Researcher: The target is a Roadblock/LAMTOR2 domain-containing protein from unclassified Deltaproteobacteria: MALDDILKAFSEELTAFAATGVVHHVEGTSIASRSEAGVDADTGNAYLAEMLKQYRITQAGLGFDDEALSLVLESSAGTALASPLGDSEYLWTVLVGPAANVALTQAVMRKYYDRVLEALPV

The starting design is an 88-residue minibinder: SVIRRYARVPKANGRIVEIEVSFSNERDPETGKLYSSPRITIKSKDASAPFVFRLALSLLRRIAAAGGSEEGIKEALEQLREALRELS

Predicted structure:
Amino acid sequence: MALDDILKAFSEELTAFAATGVVHHVEGTSIASRSEAGVDADTGNAYLAEMLKQYRITQAGLGFDDEALSLVLESSAGTALASPLGDSEYLWTVLVGPAANVALTQAVMRKYYDRVLEALPV
Amino acid sequence: SVIRRYARVPKANGRIVEIEVSFSNERDPETGKLYSSPRITIKSKDASAPFVFRLALSLLRRIAAAGGSEEGIKEALEQLREALRELS
């Protein structure tokens, strides 16, 4: 089904949902997104894409696995997550507020992961 | 292997920022995937989302510039501590 419909269904299973998007890993620009009113998802997406790049550089420097890395940024202001989507050039990003449970958010992401991946453009 | 580092950093206004960063190379033998995602945790009273994102990215850039060693992570946290006293 359409990617926007999948993101809608995903967002409805979360508590404290703020934003989600499917974004290009270099630019941080979205091809699909959903956000609560007043949430600046575009700025968050750009930060997450750049942060993941820096994490990959550091993982490689440590001699650690730097492929298919996902990222969690937990904070008092809420939590941001970024996950690669298969071998594509896209990341799946999620922002949730401080009341959200990170493990539950990740579990719902795993539940919808294949649907999001299959809905990516060729 | 997991490398995890933690710092408590006072801001210029006297409030404390708690920062933890981790890097992981422990794989689930059944899936071949890392057991946990690399993670940054930033706790500060009155923290805004823009502040959190700027701080996290600044930390990660400093760590990468230091070559990604355990000593480099420690140095990056100290550099950030000094910078945080000047920032906000």
């Amino acid at each position: 089904m359409a990617l926007d419909d999948i993101l809608k269904a995903f967002s409805e299973e979360l508590t404290a949902f703020a934003a989600t998007g499917v974004v290009h890993h270099v630019e941080g620009t979205s091809i699909a997104s959903r956000s609560e009113a007043g949430v600046d998802a575009d700025t968050g997406n750009a930060y997450l894409a750049e942060m993941l790049k820096q994490y990959r550089i550091t993982q490689a420097g440590l001699g650690f696995d730097d492929e298919a890395l996902s990222l969690v940024l937990e904070s008092s202001a809420g939590t941001a997550l970024a996950s690669p989507l298969g071998d594509s050039e896209y990341l799946w990003t999620v922002l949730v507020g401080p009341a959200a449970n990170v493990a539950l958010t990740q579990a719902v992401m795993r539940k919808y992961y294949d649907r999001v991946l299959e809905a990516l453009p060729v | 292997s997991v490398i995890r580092r933690y710092a408590r950093v006072p801001k210029a206004n006297g409030r404390i920022v708690e920062i933890e960063v981790s890097f992981s190379n422990e794989r689930d033998p059944e899936t071949g995937k890392l057991y946990s995602s690399p993670r940054i945790t930033i706790k500060s009273k009155d923290a805004s989302a823009p502040f959190v994102f700027r701080l996290a990215l600044s930390l990660l850039r400093r760590i990468a510039a230091a070559g990604g060693s355990e000593e480099g992570i420690k140095e990056a946290l100290e550099q950030l501590r000094e910078a945080l006293r000047e920032l906000s």

Where do they meet?

Modeller: The binder's third strand pairs with the target's edge strand around Val72 and Glu74. Its first helix lies across target Tyr47, Met51 and Leu73, while its second strand reaches target Tyr55, Leu62 and Phe64. All structures and outcomes here are computed predictions, so experiments might show something different.

Researcher: Is Phe53Val, in the binder's first helix, a gain-of-affinity edit?

Modeller: No, it reduces predicted affinity, so the starting sequence remains the working design. The ring reaches target Gly44, Tyr47, Leu48, Leu73 and Ala80. Valine keeps only Tyr47 of these and adds Met51, though lost contact alone may not explain the decline.

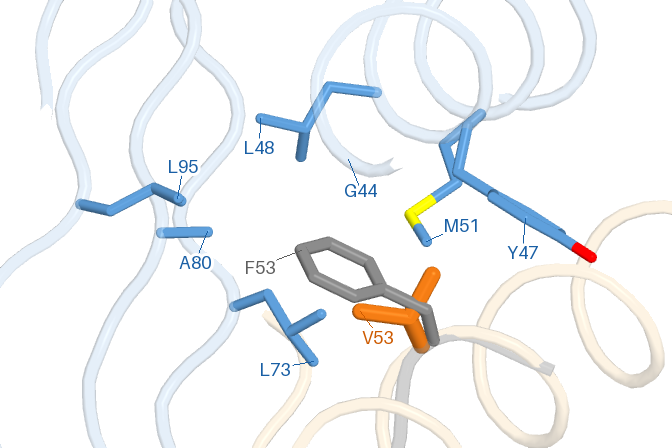
Phe53Val near target Tyr47, Met51 and Leu73, with the old side chain gray, the new one orange and target residues blue. Only one of the repeated predictions is pictured each time, with dashes for its possible hydrogen bonds; a bond that most other predictions lack is treated as absent in the text.

Researcher: For Ile63Ser, farther along that helix, which way does binding move?

Modeller: Downward: modelled binding deteriorates. Isoleucine rests against target Thr58, which the small, polar serine hardly reaches. The binder's second strand also loses hydrogen bonds to target Tyr55, Gln59 and Asp65, suggesting that nonpolar bulk here helps seat the surrounding interface.

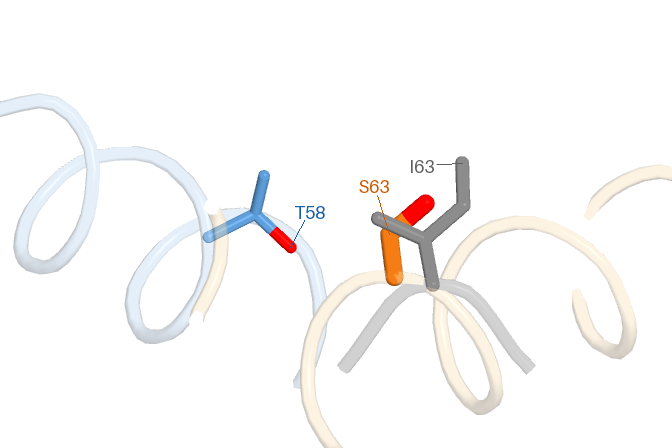
Ile63Ser beside target Thr58.

Researcher: Should Thr41Ser, in the third strand, be considered a downgrade?

Modeller: No, it is predicted to be a lateral move, and threonine stays. Either residue only grazes target Glu74, so threonine's extra methyl probably contributes little.

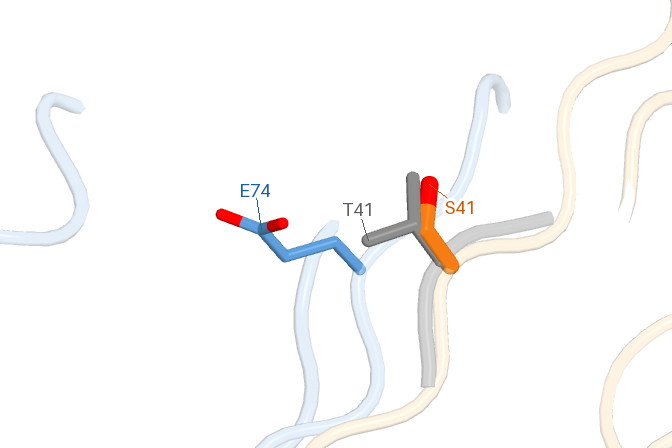
Thr41Ser beside target Glu74.

Researcher: Does the Leu60Ala design retain less affinity than the working design?

Modeller: Yes, it is expected to retain less. From the first helix, leucine contacts target Met51, Gln54 and Tyr55, whereas alanine keeps only Tyr55. The binder shifts, and its Ile3 leaves target Leu62 and Phe64. Leucine's bulk plausibly sets how the helix sits.

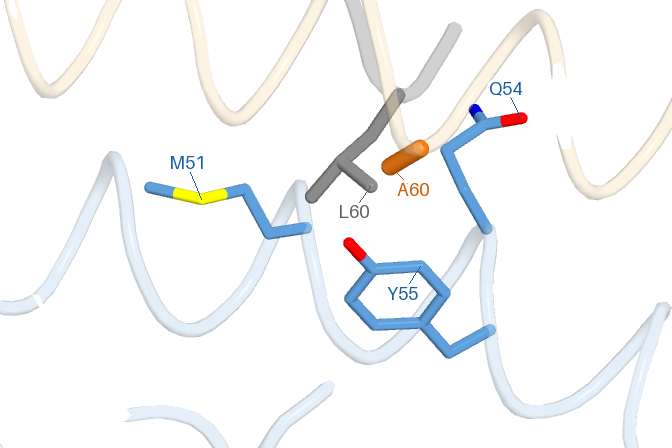
Leu60Ala with target Met51, Gln54 and Tyr55.

Researcher: Does Ser44Glu, in the loop after the third strand, gain affinity?

Modeller: Yes, predicted affinity improves, and this becomes the working design. Both residues make a backbone hydrogen bond to target Ser76, so the local contact does not explain it. Elsewhere, binder Arg27 gains a salt bridge to target Glu67 and binder Leu34 meets the same residue, while binder Ile3 and Phe23 lose target Phe64. That rearrangement may contribute.

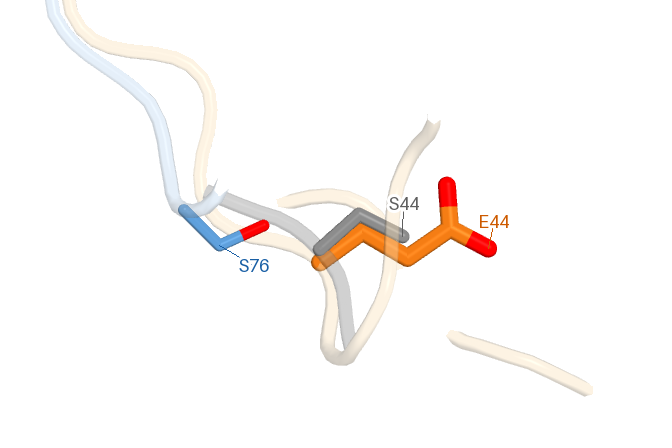
Ser44Glu beside target Ser76.

Researcher: In which direction does Ala64Ser, in the first helix, change binding, if any?

Modeller: Neither direction, by the prediction, so alanine stays. Serine preserves the contact with target Ile57 and adds a hydrogen bond to target Gln54. Such a bond may merely repay the cost of taking polar groups out of water.

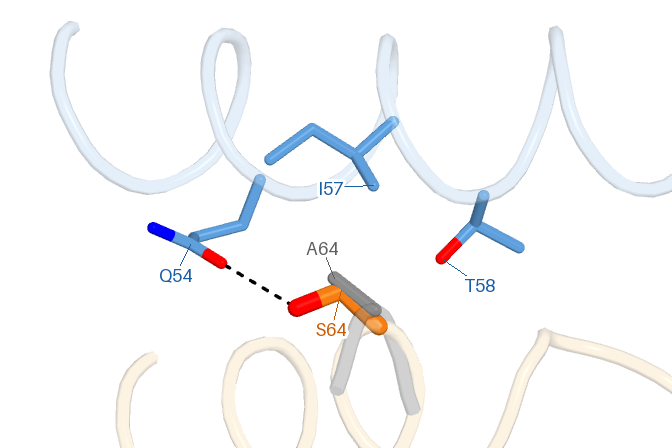
Ala64Ser with target Gln54, Ile57 and Thr58.

Researcher: Is Gly68Pro a downgrade from the working design?

Modeller: No, it is essentially a sideways step in computed binding, and is not kept. This loop glycine shares a backbone hydrogen bond with target Leu62. Proline, which has no amide hydrogen, instead leans against target Thr58, Gly61 and Leu62, perhaps an even trade.

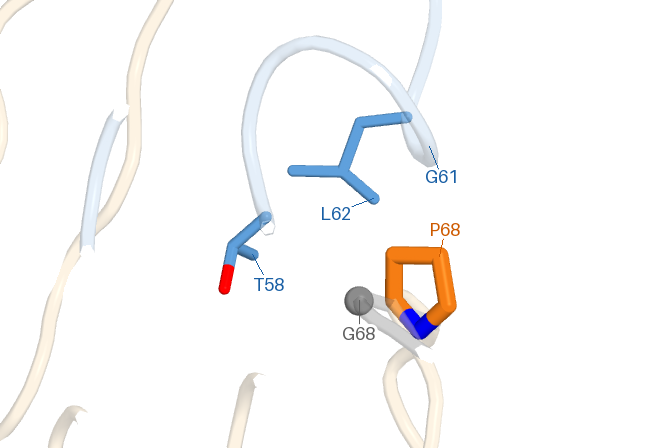
Gly68Pro with target Thr58, Gly61 and Leu62.

Researcher: Does Pro38Ala, in the third strand, leave the binder with less affinity?

Modeller: No, it is predicted to hold more, and joins Ser44Glu in the working design. Alanine gives up proline's contact with target Leu71, keeps Tyr55 and the backbone pairing with Val72, and adds a backbone hydrogen bond to Ser70. Restoring the amide hydrogen probably helps the strands pair. Binder Asp28 and Lys33 also gain salt bridges to target Arg110 and Asp114, respectively, although binder Ser37 loses its own backbone pairing with target Ser70.

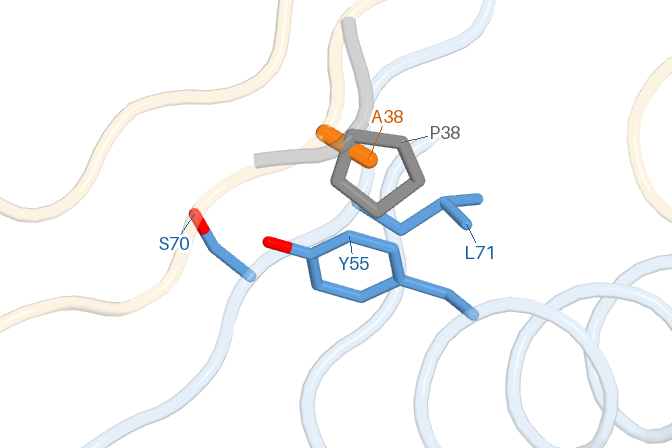
Pro38Ala with target Tyr55, Ser70 and Leu71.

Researcher: Is Gly68Phe an edit that raises affinity?

Modeller: No, it lowers modelled affinity. The loop glycine now only skims target Thr58, Gly61 and Leu62. Phenylalanine settles against Thr58 and Leu62, but binder Phe23 loses both, so the new ring appears to compete for a surface already occupied.

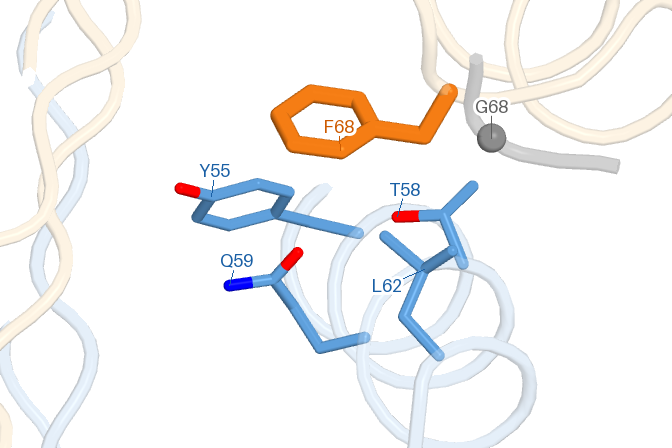
Gly68Phe with target Tyr55, Thr58, Gln59 and Leu62.

Researcher: Which way does binding go with Ile40Ala?

Modeller: Downward, according to the prediction. This third-strand position keeps its backbone hydrogen bonds to target Val72 and Glu74, but alanine no longer reaches target Leu73. Strand pairing here seems to benefit from a hydrophobic side chain covering that leucine.

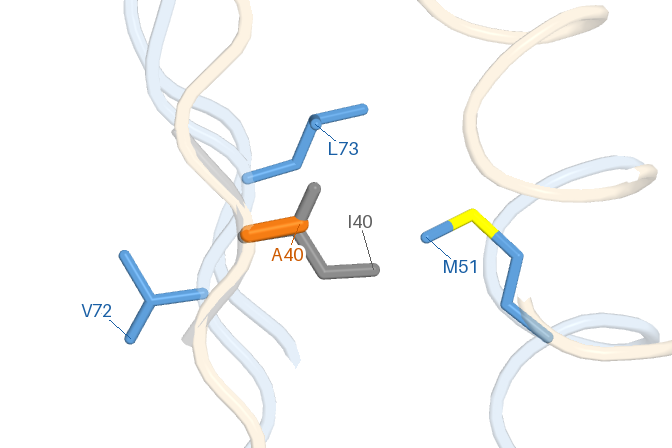
Ile40Ala with target Met51, Val72 and Leu73.

Researcher: Would Asn25Leu, in the second strand, count as a downgrade?

Modeller: Yes, a predicted downgrade. Asparagine touches target Phe64 and hydrogen-bonds to the backbone of target Asp65. Leucine keeps Phe64 and adds target Glu67, but its side chain cannot hydrogen-bond. Salt bridges to target Glu67 and Asp114 also disappear, suggesting that the polar link helps position this region.

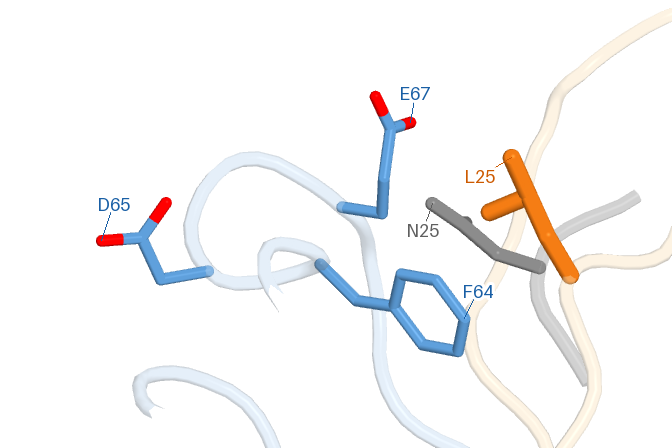
Asn25Leu with target Phe64, Asp65 and Glu67.

Researcher: Does Phe23Glu, on the same strand, retain less affinity?

Modeller: Yes, computed affinity falls. The ring lies among target Tyr55, Thr58, Leu62 and Phe64. Glutamate stays against Tyr55 and hydrogen-bonds to it and to target Gln59, but loses the others and brings negative charge near target Glu67. Repulsion and the cost of putting charge in a largely nonpolar patch likely outweigh the new bonds.

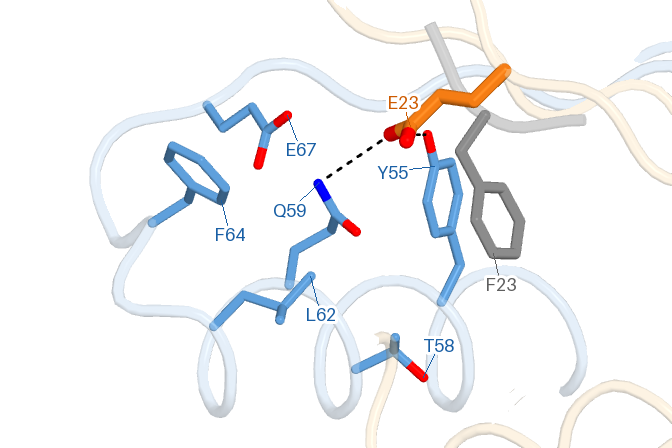
Phe23Glu with target Tyr55, Gln59, Leu62, Phe64 and Glu67.

Researcher: Does Ala56Leu, in the first helix, bring a gain in affinity?

Modeller: No, predicted affinity drops sharply. Leucine contacts target Met51 and Leu73 just as alanine does, while salt bridges to target Glu67, Arg110 and Asp114 vanish. The likely reading is a tight space where extra bulk disturbs the wider fit.

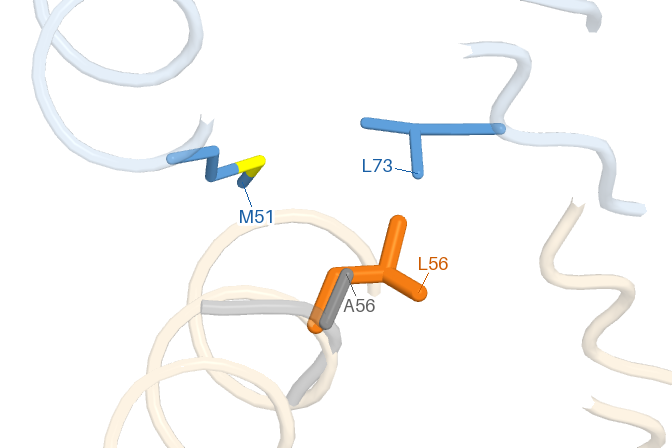
Ala56Leu with target Met51 and Leu73.

Researcher: For Phe53Ser, what is the direction of any change?

Modeller: There is essentially none in modelled binding, and phenylalanine stays. Serine keeps target Tyr47 but gives up Gly44, Leu48, Leu73 and Ala80, so the ring seems dispensable in this design. The contacts do not explain why serine is tolerated when valine is not, although valine comes in a design without Ser44Glu/Pro38Ala.

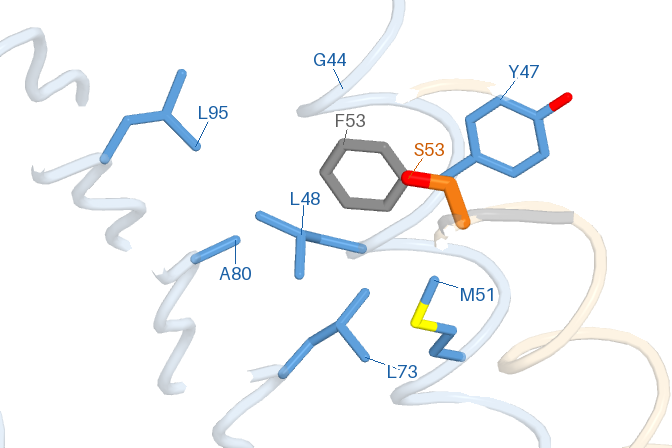
Phe53Ser with target Gly44, Tyr47, Leu48, Leu73 and Ala80.

Researcher: Should Leu57Gly be regarded as a step down?

Modeller: Yes, a step down in expected binding. Leucine spans target Tyr47, Glu50 and Met51, while glycine scarcely meets Met51. Salt bridges to target Glu67, Arg110 and Asp114 go too. Glycine removes hydrophobic cover and may also loosen the binder's first helix.

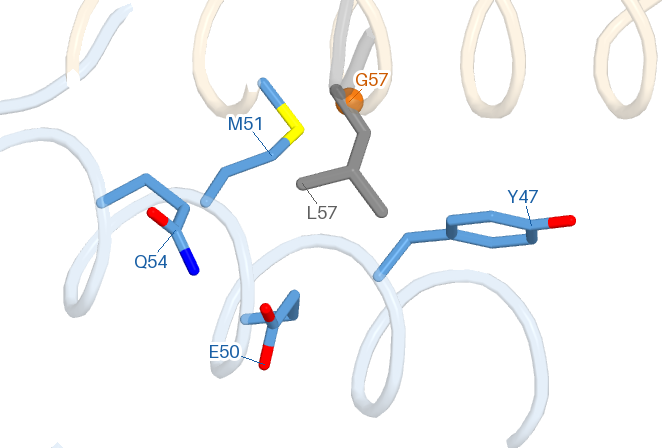
Leu57Gly with target Tyr47, Glu50 and Met51.

Researcher: Does the Phe23Leu design hold less affinity than the working design?

Modeller: No, it is predicted to hold about the same, and is not adopted. Leucine keeps target Tyr55 but not Thr58, Leu62 or Phe64. Set beside the glutamate result, this suggests that nonpolar character matters more here than the ring's full reach.

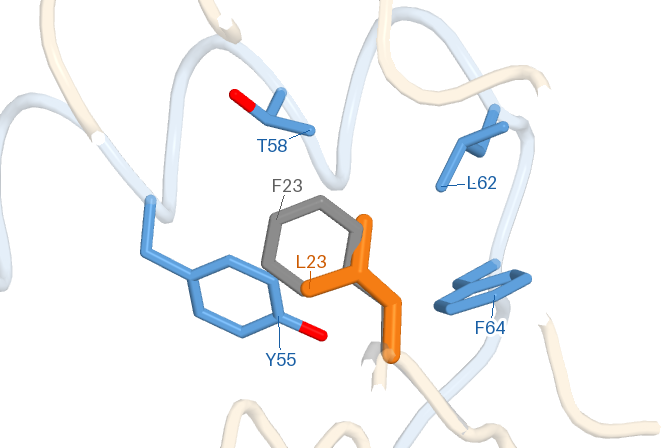
Phe23Leu with target Tyr55, Thr58, Leu62 and Phe64.

Researcher: Is Ser69Thr a gain-of-affinity edit?

Modeller: No, computed affinity is about unchanged, so serine stays. Both loop residues only brush target Leu62, and the added methyl apparently finds little to cover.

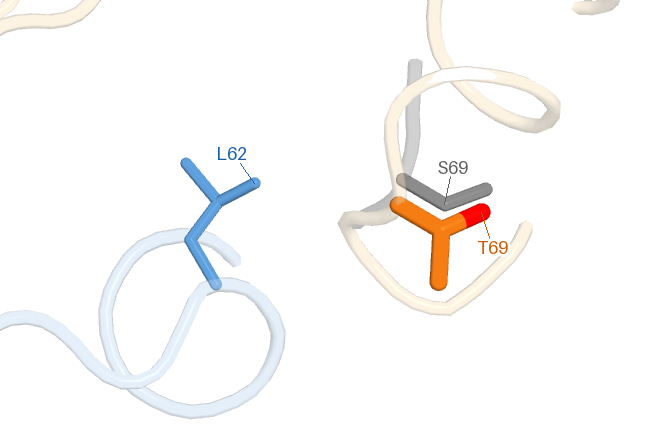
Ser69Thr beside target Leu62.

Researcher: Which way, if any, does Asn25Asp move binding?

Modeller: Downward: predicted binding weakens. Aspartate keeps target Phe64 but loses the hydrogen bond to the target's Asp65 backbone, and salt bridges to target Glu67 and Asp114 disappear. It resembles asparagine in shape but, like leucine, lacks a side-chain donor, which points to that donor as the useful feature. Its charge may also suit this acidic target loop poorly.

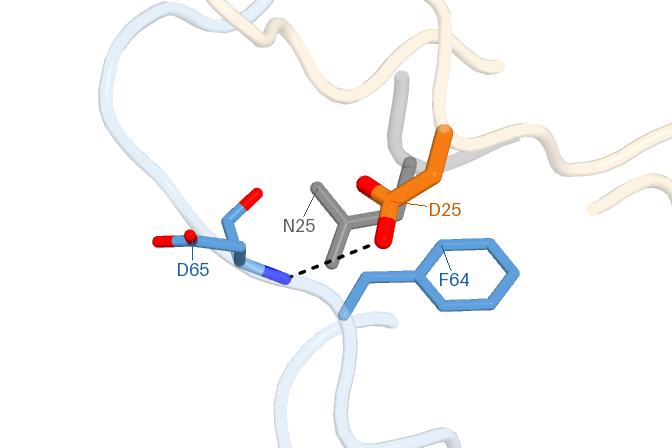
Asn25Asp with target Phe64 and Asp65.

Researcher: Is Ile42Val, in the third strand, a downgrade?

Modeller: No, the prediction is a lateral move, and isoleucine stays. The shorter valine loses contact with target Leu73 but preserves backbone pairing with target Glu74, which may be what matters more at this position.

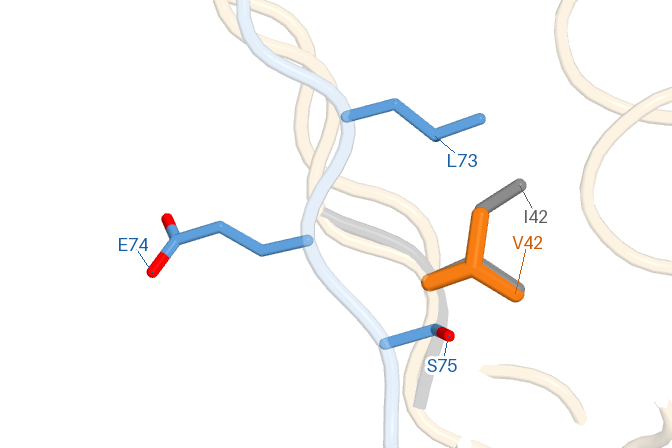
Ile42Val with target Leu73, Glu74 and Ser75.

Researcher: Which design comes out best overall?

Modeller: Ser44Glu/Pro38Ala, which is predicted to bind better than the start and has a confidently modelled interface: SVIRRYARVPKANGRIVEIEVSFSNERDPETGKLYSSARITIKEKDASAPFVFRLALSLLRRIAAAGGSEEGIKEALEQLREALRELS

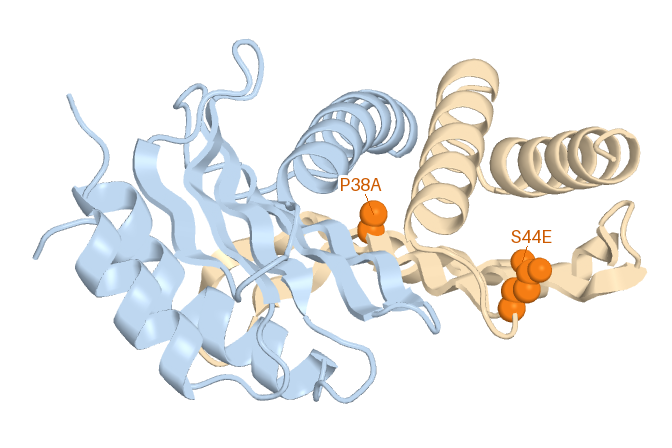
The whole complex, with the target pale blue, the binder pale orange and the Ser44Glu/Pro38Ala side chains as orange spheres.

Researcher: What does this target want from a binder?

Modeller: The predictions favor a strand whose backbone pairs freely along target Ser70, Val72 and Glu74, with alanine rather than proline at binder position 38 and a hydrophobe such as Ile40 covering target Leu73. They also favor glutamate at binder position 44, for unclear reasons.

On the binder's helix, they favor substantial nonpolar side chains at Leu57, Leu60 and Ile63, facing the target helix from Tyr47 to Thr58, and a small one at Ala56. On the binder's second strand, position 23 suits phenylalanine or leucine, and Asn25 suits the target's Asp65 backbone, probably as a hydrogen-bond donor. Conservative edits at binder positions 41, 42, 64 and 69 change little, and position 53 remains ambiguous despite its broad contacts.

In the binder, the predictions argue against negative charge at 23 or 25, leucine at 25, valine at 53, phenylalanine at 68, and cutting back the side chains at 40, 57, 60 or 63. They argue most strongly against leucine's bulk at 56.